# Fitting a nanobody to a mixed surface on a HEPN domain protein

A surface that mixes oily and polar groups poses an awkward chemical problem. Covering hydrophobic side chains pays, but any polar group buried along with them loses its water and needs a new partner. This site, on the pEK499-p136 HEPN domain-containing protein from Eubacteriales, was such a mixture, spread over helices and loops. All structures and binding outcomes here were computed, and none was measured.

Target sequence: MQISDIKSNQIKPFEIENDKLTRLFSFFLHTAPTIDSASASIIDSGRLQRNWDTFISSVSNDCFVFLAPNCVIERYFEKYNLHNEANINRRSKGFICKRKVNTEKDYECVLRHLRNAIAHSNVYMNDAGNRKYILFEDFNKTKKQSSIILLSQADLARLKKEIMK

Starting nanobody: QVQLVESGGGLVQAGDSLRLSCAASGRSFIDVLMGWFRQAPGKERERVASIIVTDGSTDYADSVKGRFTISRDNAKRTLYLQMNTLKPEDTAVYYCAALTAEGKIYWGQGTQVTVSS

Predicted starting complex, target first:
């Protein structure tokens, strides 16, 4: 299965019948701390950073890339196996996330792109063997791509669990 | 249970404006994402507009951009759709929907909008 095969199966948030998935999406839409969220975050930034570091350690970060706000992310897709022709296997996971500002923290950046992708229905899912893979895409106001994120449903659930500890 | 009730539908002429309302009743829930959908006869239900409740971010279908405006009054727990420059193609039953913090999805019963040429 290729990345392009996942993109053929768009998920629409209001049409999801899987309760586990809708609870995950509600978390990333509402509770997850992003740079754009109200400053009323209930968890302090030091704890959030430690929780993020735990999550990253658990999923291996070889394919996890943060770019400056002015970067063109598509030039990195092939290097990190996130181009359309890339084959999905058990090790397939990663993201390319463009920061909003240079001081945006890693977890804020990823969580912001996840929230935006869900809210704008730029979410795609397909199965490979026993695993469900979810592709998230985010675009800026001029419709230039600002993020691509490939995670299994299990890895997304682990992110939710770890970040709120 | 949360109940969503749409109002404000009716028969109007092309070029007119109409404002739809969606009131939440019953138990108090935290809404996370809300939206307006429409279904014309013989067609599938389609998204018209959505709003993230916490930060007010909106998204629109291309067919309504610049003509329709989604908004929410948080104190009244009421969702609005301001529809300007209506066209016959906008004729449909309009539904509101909400995704709650618990991950539950609720739909209203719908309100008819008919735009005559």
């Amino acid at each position: 299965m290729q990345i392009s095969d996942i993109k053929s199966n768009q998920i629409k948030p209001f049409e999801i019948e899987n309760d586990k998935l809708t609870r995950l999406f509600s978390f990333f839409l509402h509770t997850a701390p992003t740079i754009d969220s109200a400053s009323a975050s209930i968890i302090d930034s030091g704890r959030l950073q430690r929780n993020w570091d735990t999550f990253i350690s658990s999923v291996s970060n070889d394919c996890f890339v943060f770019l400056a706000p002015n970067c063109v992310i598509e030039r990195y897709f092939e290097k990190y196996n996130l181009h359309n022709e890339a084959n999905i296997n058990r090790r397939s996971k990663g993201f390319i996330c463009k920061r909003k500002v240079n001081t945006e923290k890693d977890y804020e950046c990823v969580l912001r792109h996840l929230r935006n992708a869900i809210a704008h229905s730029n979410v795609y899912m397909n199965d490979a063997g026993n695993r469900k893979y979810i592709l998230f895409e985010d675009f800026n106001k001029t419709k230039k791509q600002s993020s691509i994120i490939l995670l299994s449903q299990a890895d997304l659930a682990r992110l939710k669990k770890e970040i709120m500890k | 249970q949360v109940q969503l009730v749409e109002s404000g539908g009716g028969l109007v002429q092309a070029g007119d404006s109409l404002r739809l309302s969606c009131a939440a009743s019953g138990r108090s829930f935290i809404d996370v994402l809300m939206g307006w959908f429409r279904q014309a006869p013989g067609k599938e239900r389609e998204r018209v507009a959505s709003i993230i409740v916490t930060d007010g971010s909106t998204d629109y279908a291309d067919s309504v951009k610049g003509r329709f405006t989604i908004s929410r009054d948080n104190a009244k727990r009421t969702l609005y759709l301001q529809m300007n420059t209506l066209k016959p193609e906008d004729t449909a039953v309009y539904y509101c929907a909400a995704l709650t913090a618990e991950g539950k999805i609720y739909w209203g019963q719908g309100t008819q909008v008919t735009v005559s040429s």

Numbering runs sequentially along each chain, with no antibody scheme. Each variant was built on, and compared with, the parent, meaning the best design up to that point.

At the start, the binder's Leu33, Phe37, Ala97, Ile105 and Trp107 surrounded the target's Phe14. The binder's CDR3 backbone hydrogen-bonded to target Thr22 and Ser26, while Asp55 in CDR2 formed a salt bridge with target Arg115.

## 1. A101L

The A101L variant was predicted to engage the target about as strongly as the parent did. In CDR3, Ala101 had only grazed the target's Ser26 and His30. Leucine rested against His30, and binder Leu33 picked up target Ala119. There seemed to be room for a larger side chain but little reward for it, and alanine stayed.

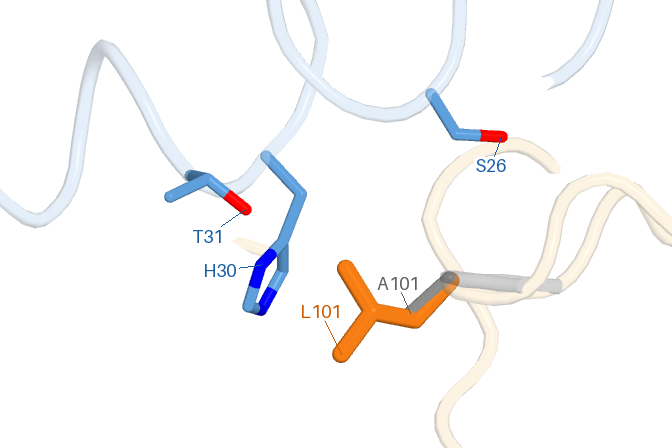
A101L beside target Ser26, His30 and Thr31, with the old side chain gray, the new one orange and the target's residues blue. Only one of the repeated predictions is pictured each time, with dashes for its possible hydrogen bonds; the text goes by what most predictions agree on, which may be fewer bonds.

## 2. T54H and A98P

Against the parent, T54H with A98P came out far weaker in the prediction. Thr54 in CDR2 had leaned on target His30, and Ala98 in CDR3 had brushed target Phe14. The variant could not be placed reliably on the target. Histidine may have crowded its neighbor, or proline may have distorted the base of CDR3. Neither edit was kept.

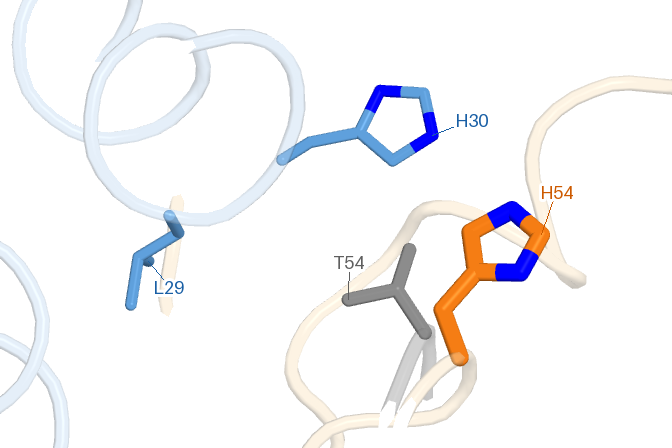
T54H near target Leu29 and His30, with the variant laid onto the parent's pose.

## 3. M34R

With M34R, predicted binding was greatly diminished. Met34 in CDR1 had made only glancing contact with target Phe14, and the arginine variant had no convincing binding mode. This position usually points into a nanobody's core, so a buried charge may have disturbed the binder itself.

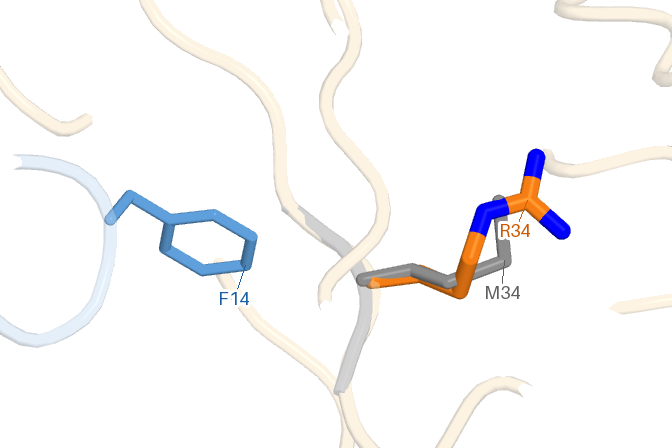
M34R and target Phe14, overlaid on the parent's pose.

## 4. L33G and G103A

There was reason to expect that L33G with G103A made binding much weaker. Leu33 in CDR1 had bridged the target's Phe14 and Leu29, while the backbone of Gly103 in CDR3 had hydrogen-bonded to target Thr22. No dependable complex emerged. Losing the leucine plausibly left a hydrophobic gap, though alanine could also have strained a turn that needed glycine.

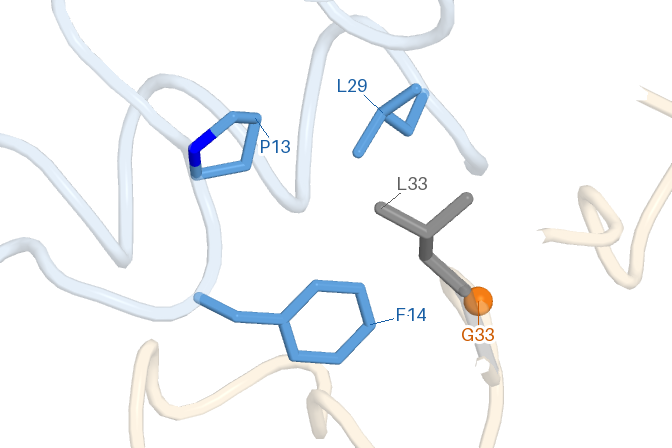
L33G near target Pro13, Phe14 and Leu29, superimposed on the parent's pose.

## 5. G35D

The G35D variant's modelled engagement with the target faded sharply, leaving no well-defined arrangement of the two proteins. Gly35 in CDR1 had sat just within reach of target Phe14. Its lack of a side chain probably left room for the ring, whereas aspartate would put both bulk and charge there.

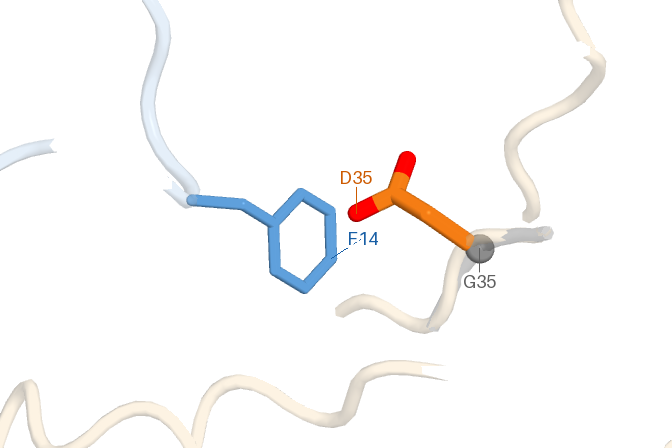
G35D beside target Phe14, shown in the parent's pose.

## 6. A97L and L99H

The variant carrying A97L and L99H was predicted to engage the target far less strongly than the parent did. Both positions lie in CDR3. Ala97 had nestled against target Phe14, and Leu99 had skimmed the target's Phe14, Thr22, Ser26 and Leu29. The variant found no reliable fit, perhaps because leucine crowded the ring or histidine made its surroundings too polar.

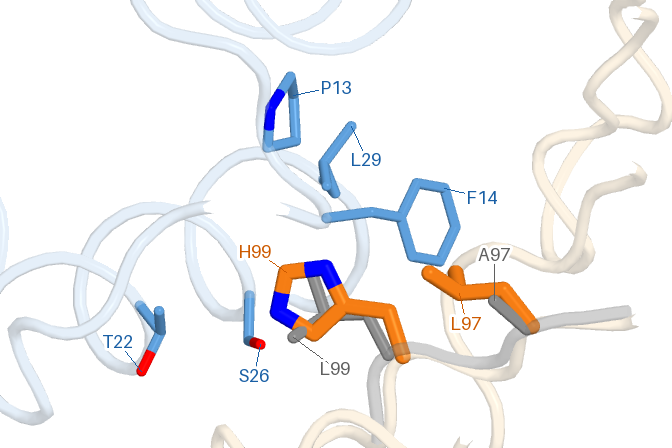
L99H and A97L among target Pro13, Phe14, Thr22, Ser26 and Leu29, laid onto the parent's pose.

## 7. I52L and T100S

Compared with the parent, I52L with T100S gave stronger predicted binding. In CDR2, Ile52 had touched the target's Arg115 and Ala119. Leucine kept Arg115 and traded Ala119 for Leu29. In CDR3, Ser100 made the same backbone hydrogen bond to target Ser26 as threonine had.

Leucine branches farther from the backbone than isoleucine, which may have helped it reach the target's hydrophobic patch, but neither edit was tested alone. Both went into the new parent.

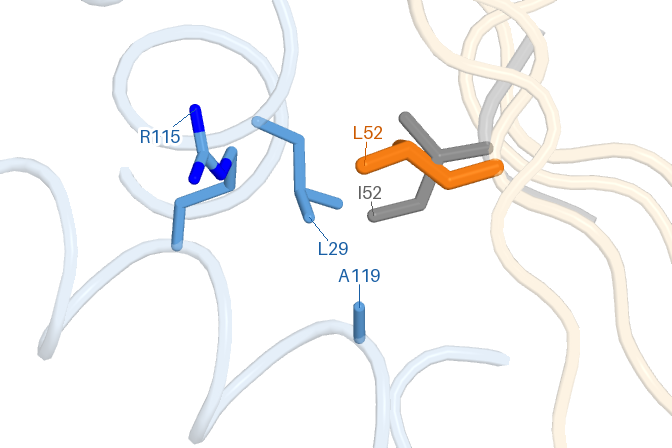
I52L with target Leu29, Arg115 and Ala119.

## 8. A97Y and L99V

With A97Y and L99V, computed binding fell steeply. These edits replaced the CDR3 alanine lying against target Phe14 and the leucine loosely touching Phe14, Thr22, Ser26 and Leu29. No trustworthy complex resulted. As in variant 6, a larger residue at 97 accompanied the loss, suggesting tight space, although position 99 changed both times too.

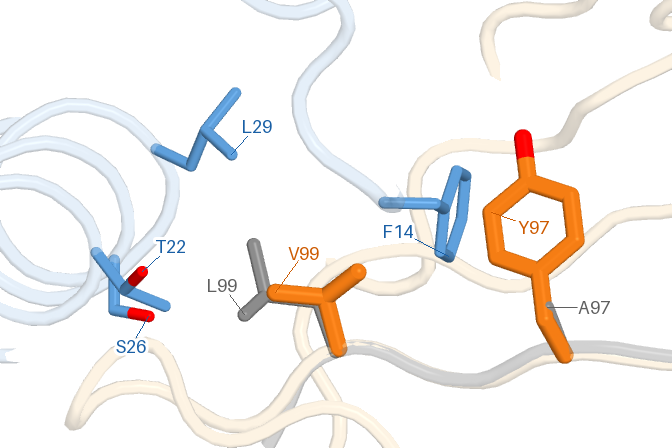
L99V and A97Y near target Phe14, Thr22, Ser26 and Leu29, overlaid on the parent's pose.

## 9. I105V

I105V was expected to make binding neither stronger nor weaker. Valine at this CDR3 position met target Phe14 just as isoleucine had, although the binder's Trp107 lost its contact with that ring. A slightly smaller hydrophobic side chain apparently sufficed, but with nothing gained, Ile105 remained.

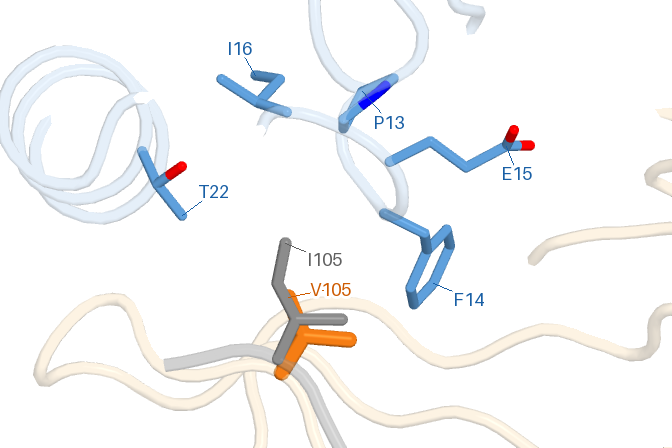
I105V beside target Pro13, Phe14, Glu15, Ile16 and Thr22.

## 10. I105H

The I105H variant's predicted engagement weakened. Where isoleucine had simply rested on target Phe14, histidine touched Pro13, Phe14, Ile16 and Thr22, and hydrogen-bonded to the backbone of Pro13 and Ile16. More contacts did not make a better design. The new bonds may not have repaid the cost of stripping water from a polar ring, in a spot that suited isoleucine and valine.

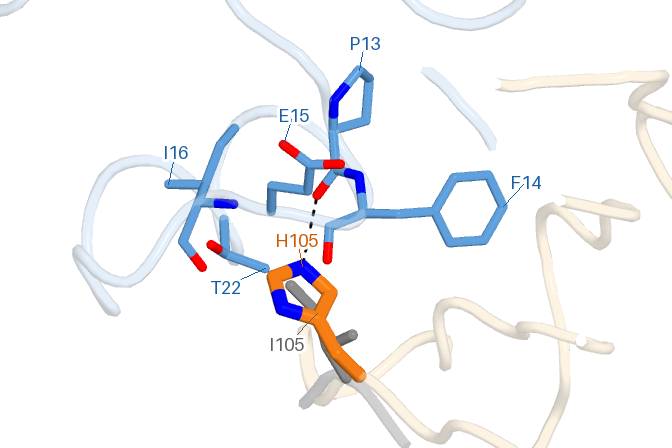
I105H alongside target Pro13, Phe14, Glu15, Ile16 and Thr22.

## 11. L33E and K104I

The variant with L33E and K104I was predicted to bind far less strongly than the parent. Leu33 in CDR1 had lain against the target's Phe14 and Leu29, whereas Lys104 in CDR3 had no lasting target contact. The variant's position on the target was unresolved. A carboxylate between hydrophobic side chains is the likelier culprit, consistent with variant 4, though neither variant isolated position 33.

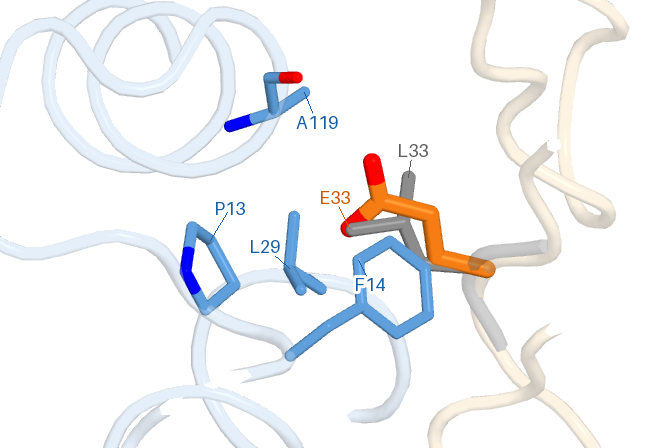
L33E near target Pro13, Phe14, Leu29 and Ala119, superimposed on the parent's pose.

## 12. S57D

S57D came out stronger than the parent in the prediction. Ser57 in CDR2 had held no consistent contact with the target, and aspartate formed a hydrogen bond to target His120. A carboxylate reaches farther than a serine hydroxyl and is a good acceptor for a histidine NH, which probably explains the gain. Asp57 was carried forward.

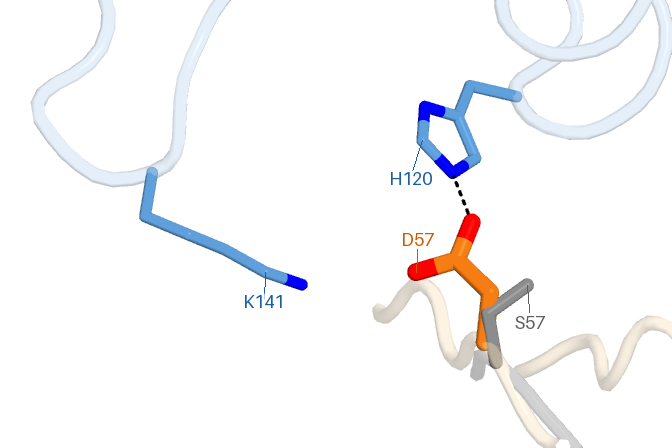
S57D with target His120 and Lys141.

## 13. L52V and T54I

With L52V and T54I, both in CDR2, predicted binding was roughly preserved. Valine kept the contact with target Arg115 but lost Leu29, and isoleucine at 54 touched target Ala38 where threonine had touched His30. Elsewhere, binder Asp57 gained a salt bridge and close packing with Arg115, while binder Leu33 lost target Ala119. Gains and losses may have cancelled, and the parent stood.

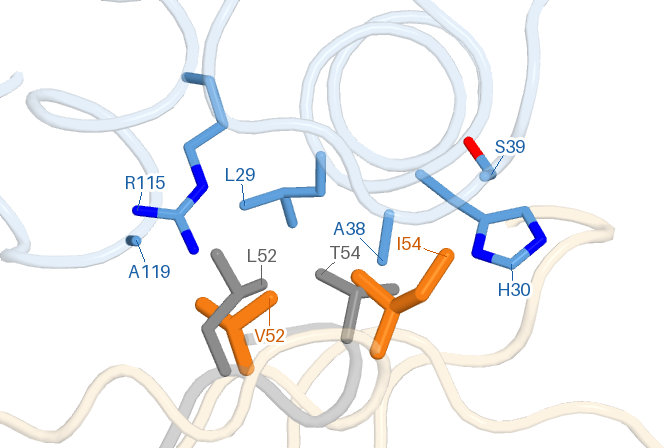
L52V and T54I among target Leu29, His30, Ala38, Ser39, Arg115 and Ala119.

## 14. F29V and L99I

There was reason to expect stronger binding from F29V with L99I. The binder's position 29, in CDR1, made no steady contact before or after. In CDR3, Leu99 had only brushed the target's Phe14, Ser26 and Leu29, whereas isoleucine settled against Pro13 and Phe14.

The backbone of binder Ala101 also gained a hydrogen bond to target Ser26. Meanwhile, binder Arg45 lost a salt bridge to target Glu15, and binder Gly103 lost its bond to target Thr22. Snugger hydrophobic packing at 99 is a plausible explanation, but an indirect effect of F29V cannot be excluded. Both edits were kept.

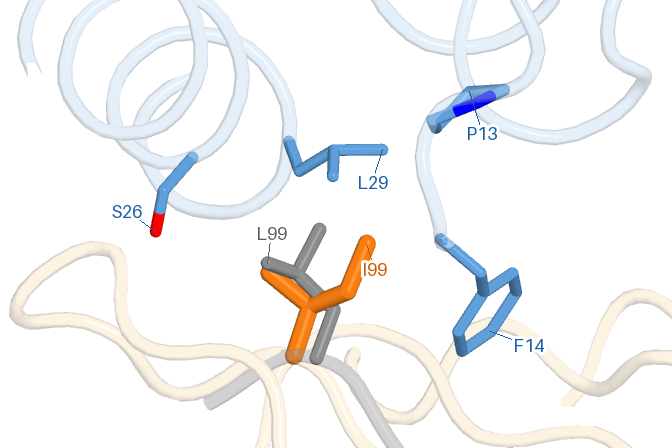
L99I beside target Pro13, Phe14, Ser26 and Leu29.

## 15. D57Y and A101R

With D57Y and A101R, the binder's modelled engagement declined. Tyrosine in CDR2 still hydrogen-bonded to target His120 and also lay against it. Arginine in CDR3 kept alanine's backbone bond to target Ser26 and its contact with His30, adding a hydrogen bond to that histidine. These contacts do not explain the decline. One possibility is that removing an acid and adding a base was unfavorable near the target's basic residues. Both edits were dropped.

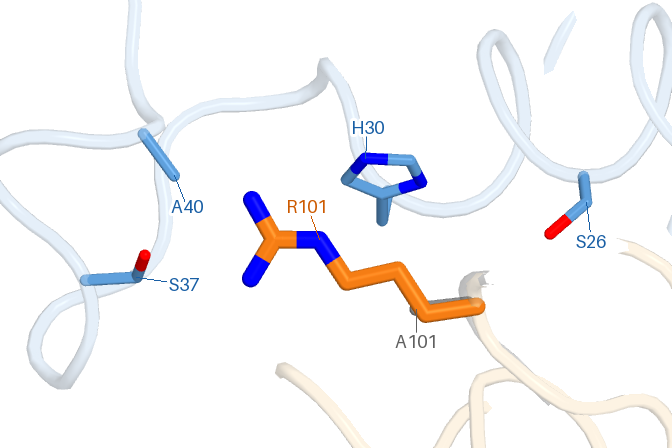
A101R near target Ser26, His30, Ser37 and Ala40.

## 16. S50L and S100Y

The variant combining S50L and S100Y was predicted to engage the target much less strongly than the parent did. Ser50 in CDR2 had grazed target Ala119, and Ser100 in CDR3 had bonded through its backbone to target Ser26. No credible complex was found. Either bulky replacement could have held the surfaces apart.

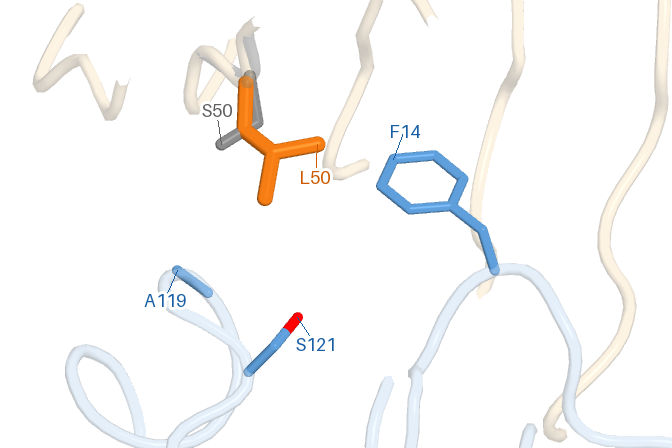
S50L near target Phe14, Ala119 and Ser121, laid onto the parent's pose.

## What this target wants

The best design was variant 14, carrying F29V, I52L, S57D, L99I and T100S. Its predicted binding was far stronger than that of the starting nanobody, though confidence in the modelled interface was only moderate.

Final sequence: QVQLVESGGGLVQAGDSLRLSCAASGRSVIDVLMGWFRQAPGKERERVASILVTDGDTDYADSVKGRFTISRDNAKRTLYLQMNTLKPEDTAVYYCAAISAEGKIYWGQGTQVTVSS

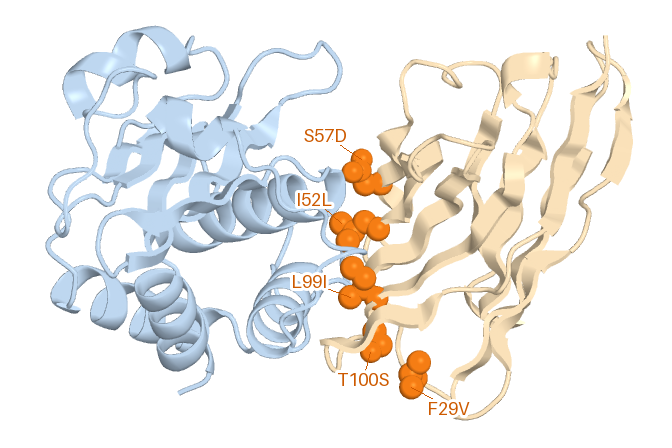
The final complex, with the target pale blue, the binder pale orange and side chains that differ from the start as orange spheres.

Above all, the predictions favored a close hydrophobic fit around the target's Phe14, built from the binder's Leu33, Phe37, Ile99, Trp107, a small Ala97, and isoleucine or valine at 105. Binder Val32, Leu33 and Leu52 covered the target's Leu29, with Val32, Thr54 and Ala101 against its His30.

For the polar part of the site, they favored acids in CDR2, with Asp55 facing target Arg115 and Asp57 facing target His120. Target Ser26 was held by the binder's backbone at 100 and 101, where small side chains were enough.

The predictions argued against charge at binder positions 34 and 35 and against histidine at 105. Less certainly, because those edits came in pairs, they disfavored giving up Leu33 or adding bulk at 50, 97 or 100. Extra hydrogen bonds alone were no guarantee of better predicted binding.